# Exploring a nanobody interface with a nucleotidyl transferase domain

Target, a polymerase nucleotidyl transferase domain-containing protein from Verrucomicrobiota: MHRTHHNRRRPRANRRLPLRLWHPDVPGPLWNGTKRVRSKQISAYCRVVARESQPQRIILFGSYAAGSATPESDVDLIVVMPFQGSPTDQVVKIRGRAEAPFPMDLLVWKPGRMRRQDSFTRSVLREGKVMYEARHA

Starting binder, a nanobody (VHH) of 118 residues: QVQLVETGGGLVQPGGSLKLSCAASGSISSFKFVGWYRQAPGKQRELVATMYRSTFAFSEDSVKGRFTISRDNAKNTVYLQMNSLKPEDTAVYYCNASYDDDSDDSYWGQGTQVTVSS

In silico complex, binder last:
């Protein structure tokens, strides 16, 4: 449910979910559950995260990066940045500054985490898509 | 606090199979990562297989094609199916689970011995 309910009348063309543009950086109609998330929506969200949290890098991985996403798929993102405390708390901070308009799983990595030699890390680095990279990391 | 208990280890001949189980005292559905590690005598503990949520399973190069991690959230159990076992797979196998991508903030089992010997 969107916070602003005052203009709840739905357009006839899209009656499955209320259409409401609340976040100024989110382009067009939001994800309505019948189609996979569009790449420009993902890119727009990554730009908000970049502005609000100033990470070194944002990596898209999982089914959206592999081109195998379905309407039921979550968008899988990794935000690479220095932080103190637990990764879980840092994820809460990032999400609090950038509300995702679609189903999303978020991991946060310290920069050194990318150097691990396990198969998950290699898969992310080889097959993931860099959505944002700071000019001077 | 979650406790993890591994079972299913034992003595097996080369080429044989075992299935390890890791029972959790609480729900595992909220863990982002589950994994299996092993430690042979005189060696450092090494990652064997990991699973991100219920979606992406990875086996490390030393066991790729032979070992498969899986999870059953309804039974709060993680599995390691081990096929084509070799003497170099002899080790204590440990289950690991974590809520985030940080192995220092995670839960470990006590381990189960696997011995592959002709």
């Amino acid at each position: 449910m969107h916070r602003t309910h005052h203009n709840r009348r739905r357009p006839r063309a899209n009656r499955r979910l209320p259409l409401r543009l609340w976040h100024p950086d989110v382009p067009g109609p939001l994800w309505n559950g019948t189609k996979r998330v569009r790449s420009k929506q993902i890119s727009a969200y990554c730009r908000v995260v970049a502005r609000e949290s100033q990470p070194q890098r944002i990596i898209l991985f999982g089914s959206y990066a592999a081109g195998s996403a379905t309407p039921e798929s979550d968008v899988d993102l990794i935000v690479v940045m220095p932080f103190q405390g637990s990764p879980t708390d840092q994820v809460v901070k990032i999400r609090g500054r950038a509300e995702a308009p679609f189903p999303m799983d978020l991991l946060v990595w310290k920069p050194g985490r990318m150097r691990r030699q396990d198969s998950f890390t290699r898969s992310v680095l080889r097959e993931g898509k860099v959505m944002y990279e700071a000019r001077h990391a | 606090q979650v406790q993890l208990v591994e079972t299913g280890g034992g003595l097996v001949q080369p080429g044989g199979s075992l299935k390890l189980s890791c029972a959790a005292s609480g729900s595992i559905s909220s863990f982002k990562f589950v994994g299996w590690y092993r430690q042979a005598p005189g060696k450092q503990r090494e990652l064997v297989a990991t699973m991100y949520r219920s979606t992406f399973a990875f086996s490390e190069d030393s066991v790729k094609g032979r070992f498969t991690i899986s999870r059953d959230n309804a039974k709060n159990t993680v599995y390691l199916q081990m096929n084509s076992l070799k003497p170099e797979d002899t080790a204590v196998y440990y289950c690991n689970a974590s809520y985030d991508d940080d192995s220092d903030d995670s839960y470990w089992g006590q381990g189960t011995q696997v011995t592959v010997s002709s």

The site on the target spans strand residues D76, D105, L106, L107 and W109, helix residues including P87, T88, R113, S119, F120 and S123, and loop residues including F61, G62, R116 and D118. The nanobody meets it with its three binding loops, CDR1, CDR2 and CDR3, and a little framework. Numbering runs sequentially along each chain, without an antibody scheme.

All structures and binding effects here come from computer modelling, not measurement. Each step changes the binder, starting from the best design so far, and is judged against that design.

## Step 1: F33->P, F58->I, D101->L

Q: What happens with F33->P in CDR1, F58->I in CDR2 and D101->L in CDR3?

A: Predicted binding is greatly reduced, and the starting design stays. Binder F33 normally rests against target L107 and F120, and binder F58 against target S119, F120 and S123. Binder D101 hydrogen-bonds to target W109 and forms a salt bridge with R113. The variant gives up both rings and the charge, and has no reliable modelled position on the target. Any of the three losses could be responsible.

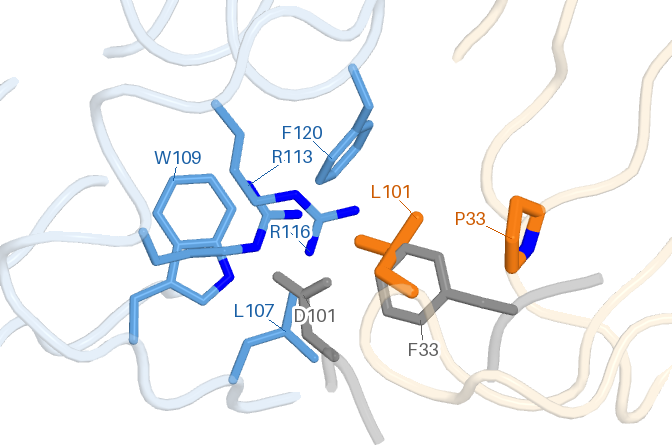
Binder changes D101->L and F33->P near target L107, W109, R113, R116 and F120, with old side chains gray, new ones orange and target residues blue. Only one of the repeated predictions is pictured each time, with dashes for its possible hydrogen bonds; the text counts only contacts that most of the models share.

## Step 2: F56->L

Q: How does F56->L in CDR2 fare?

A: It is predicted to be very harmful and is dropped. Binder F56 lies against target G62, while the leucine variant cannot be placed with certainty. Glycine has no side chain, so its exposed backbone may suit a flat ring better than a branched group, even though both are hydrophobic.

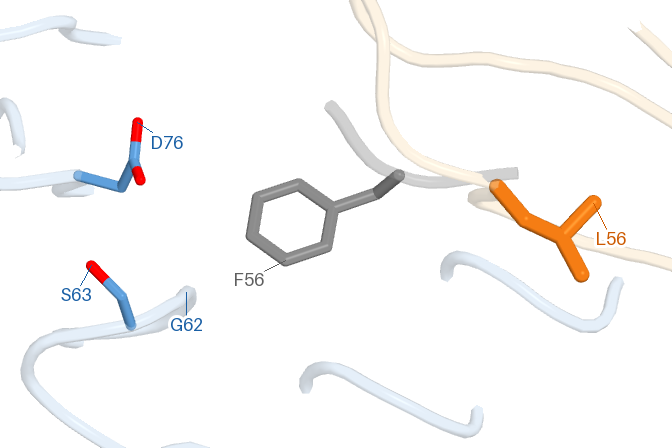
Binder F56->L, overlaid on the earlier design's pose, with target G62, S63 and D76.

## Step 3: F33->W, F56->I, F58->E

Q: What comes of combining F33->W, F56->I and F58->E?

A: Predicted affinity is far lower, so the starting design remains. No dependable complex emerges. Tryptophan may crowd target L107 and F120, isoleucine removes the ring over target G62, and glutamate puts a charge where a ring meets target F120. These explanations cannot be separated here.

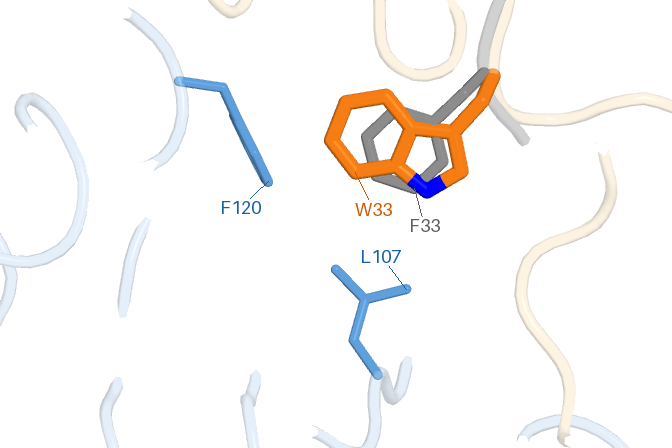
Binder F33->W, superposed on the earlier design's pose, beside target L107 and F120.

## Step 4: R53->K

Q: What does R53->K in CDR2 do?

A: Predicted binding is improved, and K53 is carried forward. The binder's arginine forms a salt bridge with target D105. Lysine keeps that pairing and adds one with target D76, while neighboring binder Y52 also gains contact with D76. The compact charged tip of lysine probably fits between the two acids better than arginine's broad one.

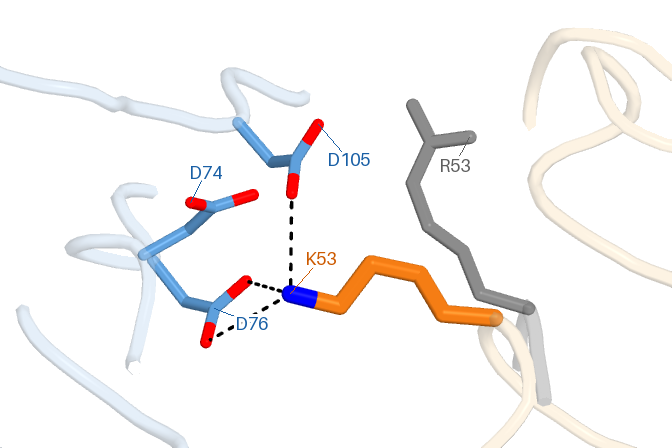
Binder R53->K with target D74, D76 and D105.

## Step 5: F58->D, S59->W, D100->M

Q: How do F58->D and S59->W in CDR2 work out alongside D100->M in CDR3?

A: Together they are predicted to be harmful, and none is kept. Binder D58 hydrogen-bonds to target S119 but lacks phenylalanine's contacts with F120 and S123. Binder W59 loses the backbone hydrogen bond to target S119. Binder M100 trades a hydrogen bond to target T88 for wider contact across P87, T88, V91 and L107.

The whole nanobody also shifts: its F56 leaves target G62 for S119, and its L47 and E60 lose touch with target D118. New contacts, including a hydrogen bond from binder S30 to target D25, apparently do not make up for those lost.

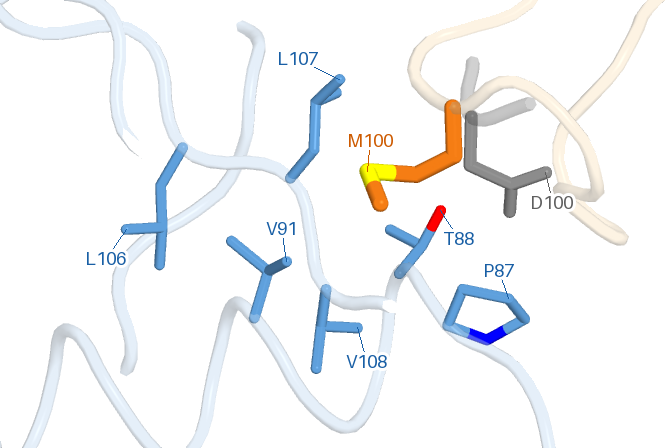
Binder D100->M among target P87, T88, V91 and L107.

## Step 6: Y52->R, T55->S, F56->L

Q: What follows from Y52->R, T55->S and F56->L, all in CDR2?

A: Predicted affinity is much lower, and the set is discarded. Binder Y52 nestles against target F61, L107 and F120 and hydrogen-bonds to D76, whereas binder T55 has no stable contact. The variant's placement is uncertain. F56->L is damaging alone in step 2, so this result says little about the other two changes.

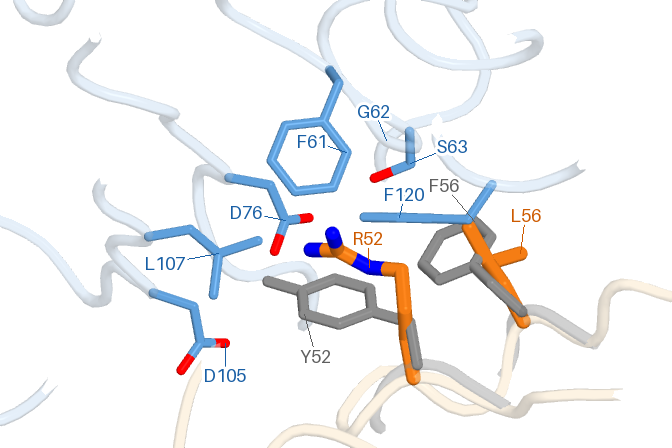
Binder Y52->R and F56->L, overlaid on the earlier design's pose, with target F61, G62, D76, L107 and F120.

## Step 7: F33->Y, Y99->F, D100->E

Q: What is the effect of F33->Y in CDR1 with Y99->F and D100->E in CDR3?

A: The trio is predicted to be strongly harmful and is left behind. Modelling finds no convincing bound arrangement. The changes add a hydroxyl near target L107 and F120, remove one from a binder residue that only grazes target T88, and lengthen the acid that hydrogen-bonds to T88. Each looks mild, and this step cannot show which matters.

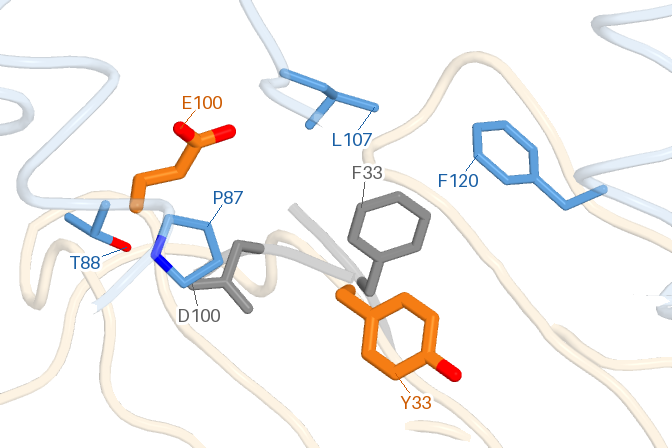
Binder F33->Y and D100->E, superposed on the earlier design's pose, near target P87, T88, L107 and F120.

## Step 8: K32->V

Q: Where does K32->V in CDR1 lead?

A: Predicted binding is sharply reduced, so K32 stays. This binder lysine hydrogen-bonds to the backbone of target L106, and with valine there is no trustworthy model of the complex. A short nonpolar side chain cannot donate such a bond, which plausibly explains the loss, though its branching could also disturb the loop.

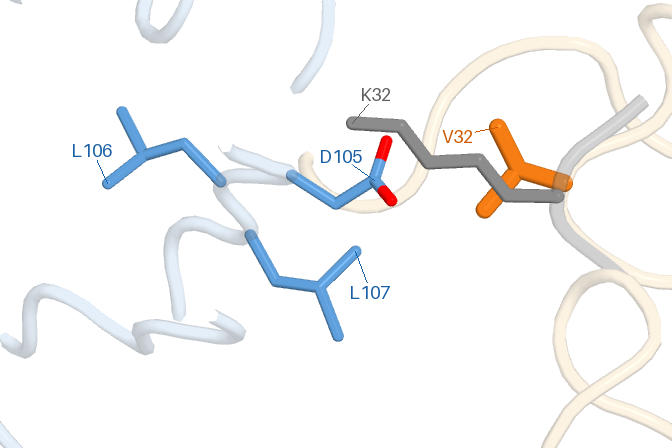
Binder K32->V, overlaid on the earlier design's pose, with target D105, L106 and L107.

## Step 9: T55->S, Y99->P, D102->E

Q: What happens when T55->S in CDR2 joins Y99->P and D102->E in CDR3?

A: Predicted affinity is higher, and all three join K53 in the best design so far. Binder D102 touches target P87, but the longer E102 instead reaches target R113 and forms a salt bridge. Binder S55 and P99 make no lasting contact, and binder L47 loses contact with target D118. The new charge pair is an appealing explanation, but proline could also help by stiffening CDR3. No change is tested alone, so the credit is shared.

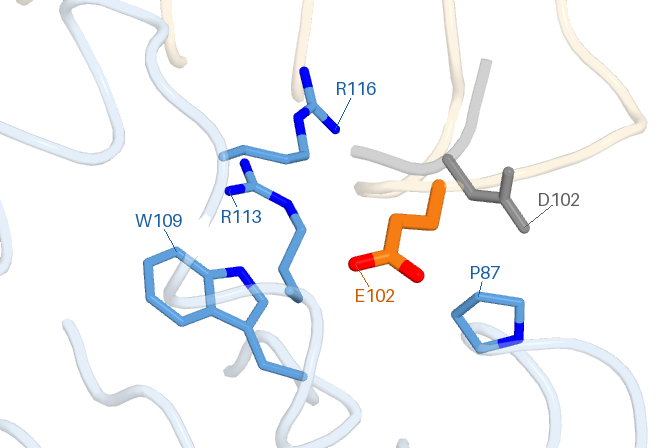
Binder D102->E with target P87, W109, R113 and R116.

## Step 10: F33->Y

Q: How does F33->Y fare by itself?

A: Predicted binding is greatly reduced, and F33 is retained. The phenylalanine sits against target L107 and F120, while the tyrosine variant has no reliable placement. One added hydroxyl is enough, and may also account for step 7. With proline and tryptophan appearing only in unfavorable combinations, the likely reading is a snug nonpolar spot fitted to phenylalanine.

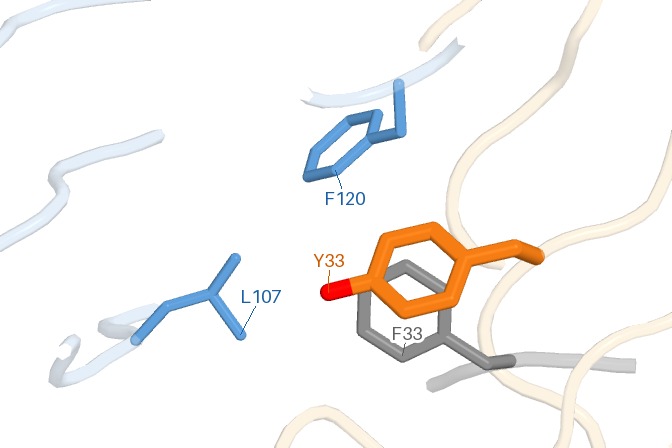
Binder F33->Y beside target L107 and F120.

## Step 11: Y52->W, F58->R, S103->K

Q: What results from Y52->W and F58->R in CDR2 plus S103->K in CDR3?

A: The combination is predicted to be very harmful and is not adopted. Its position on the target is unresolved. Tryptophan lacks the hydroxyl that binder Y52 can offer target D76, and arginine replaces binder F58's ring with a charge. Binder S103 has no steady partner to lose. Disruption around target F120, which both original rings touch, is a plausible cause.

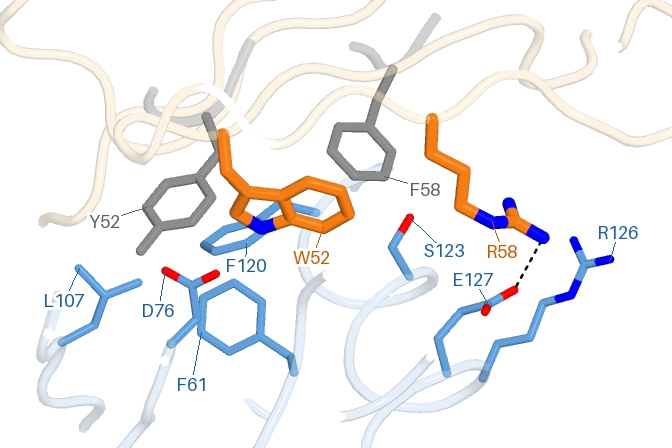
Binder Y52->W and F58->R with target F61, D76, L107, F120 and S123.

## Step 12: D101->Y, E102->Q, S103->L

Q: What do D101->Y, E102->Q and S103->L do as a run within CDR3?

A: Predicted affinity is lower, so the step 9 design stands. In that design, binder D101 hydrogen-bonds to target W109 and pairs with R113 and R116, and binder E102 also pairs with R113. The new Y101 touches target R113, D118 and F120 and hydrogen-bonds to D118. Binder Q102 touches target P87, and binder L103 finds no regular partner.

The loop's salt bridges to these arginines are gone, and binder E60 now lies near the like-charged target D118. Acids seem to suit this basic patch better than neutral groups.

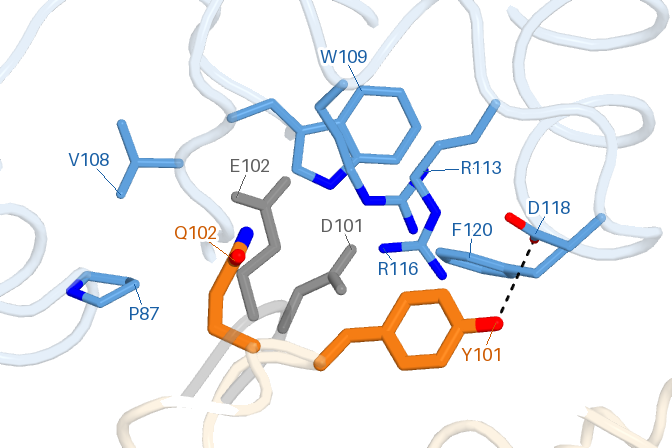
Binder D101->Y and E102->Q with target P87, W109, R113, R116, D118 and F120.

## Step 13: Y52->R

Q: What does Y52->R do on its own?

A: Predicted binding is severely reduced, and Y52 stays. No credible bound arrangement is found. Arginine could in principle pair with target D76, but binder Y52 both hydrogen-bonds to that acid and rests against target F61, L107 and F120. A charged group probably fits poorly in these mostly nonpolar surroundings.

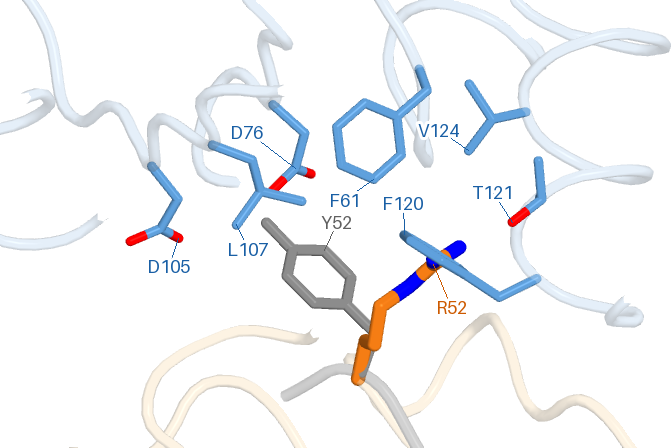
Binder Y52->R, superposed on the earlier design's pose, with target F61, D76, L107 and F120.

## Step 14: S106->G

Q: What is the outcome of S106->G in CDR3?

A: It is predicted to be helpful, and G106 is carried forward. Neither serine nor glycine at this binder position makes steady contact, so direct interactions do not explain the gain. Elsewhere, binder D101 gains a hydrogen bond from its backbone to target R116, while binder E102 loses its salt bridge with target R113. Glycine's flexibility may let the loop settle differently.

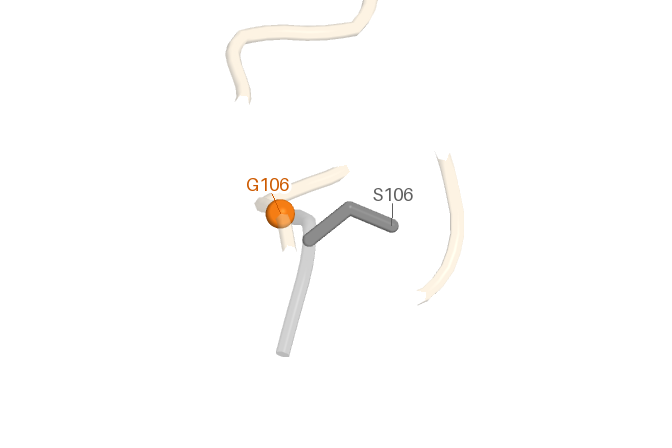
Binder S106->G, with no target residue close enough to be drawn.

## Step 15: K53->G, F56->L, P99->Y

Q: How do K53->G and F56->L in CDR2 combine with P99->Y in CDR3?

A: Predicted affinity is far lower, and none is kept. The variant cannot be positioned reliably. Glycine cannot make binder K53's salt bridges to target D76 and D105, and binder position 99 reverts from a proline that just brushes target T88. Because F56->L is damaging alone, the cost of the other changes is unknown.

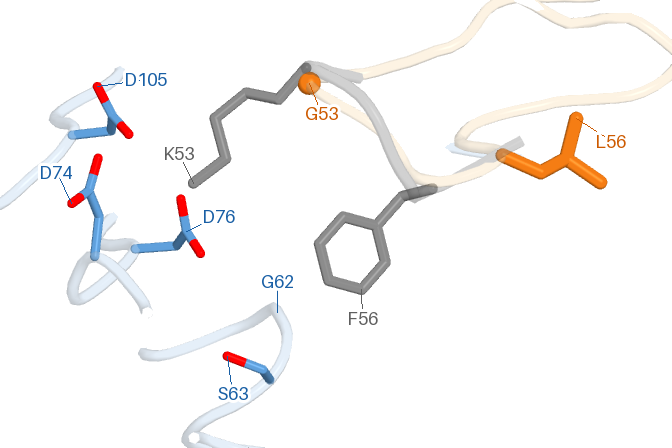
Binder K53->G and F56->L, overlaid on the earlier design's pose, with target G62, D74, D76 and D105.

## The resulting design

The best design overall is that of step 14, carrying R53->K, T55->S, Y99->P, D102->E and S106->G. Its predicted affinity is much higher than the starting design's, and its interface is modelled with confidence.

Final binder: QVQLVETGGGLVQPGGSLKLSCAASGSISSFKFVGWYRQAPGKQRELVATMYKSSFAFSEDSVKGRFTISRDNAKNTVYLQMNSLKPEDTAVYYCNASPDDESDDGYWGQGTQVTVSS

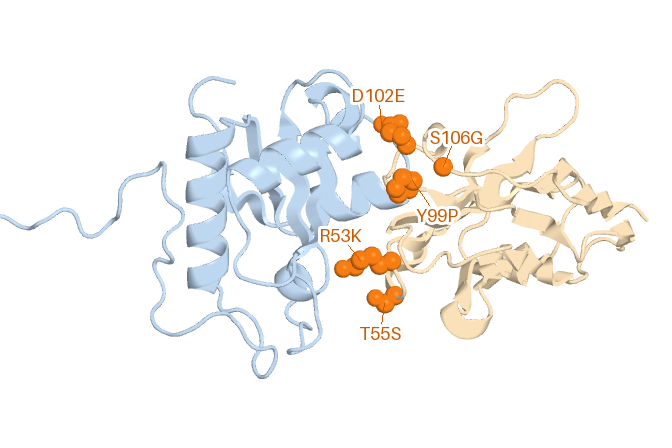
The whole final complex, with the target pale blue, the binder pale orange and side chains that differ from the start as orange spheres.

## What this target wants

The predictions favor an aromatic core on the binder: F33 against target L107 and F120, Y52 against target F61, D76 and F120, and F56 over target G62. Binder F58 along target S119, F120 and S123 also looks worth keeping, although it is only ever changed in combinations.

Around that core, they favor lysines at binder position 32, for the backbone of target L106, and at 53, for target D76 and D105. Acids appear to suit CDR3: in the final model, binder D101 engages target W109, R113 and R116, and binder E102 pairs with target R116. Binder S59 and E60 hydrogen-bond to target S119, and binder D61 pairs with target R122. Away from the contacts, glycine is favored over serine at binder position 106.

The clearest binder changes to avoid are F33->Y, F56->L, Y52->R and K32->V, each predicted to be very harmful alone. Neutralizing the acids at binder positions 101 and 102 also looks unfavorable, though that evidence comes from combined changes.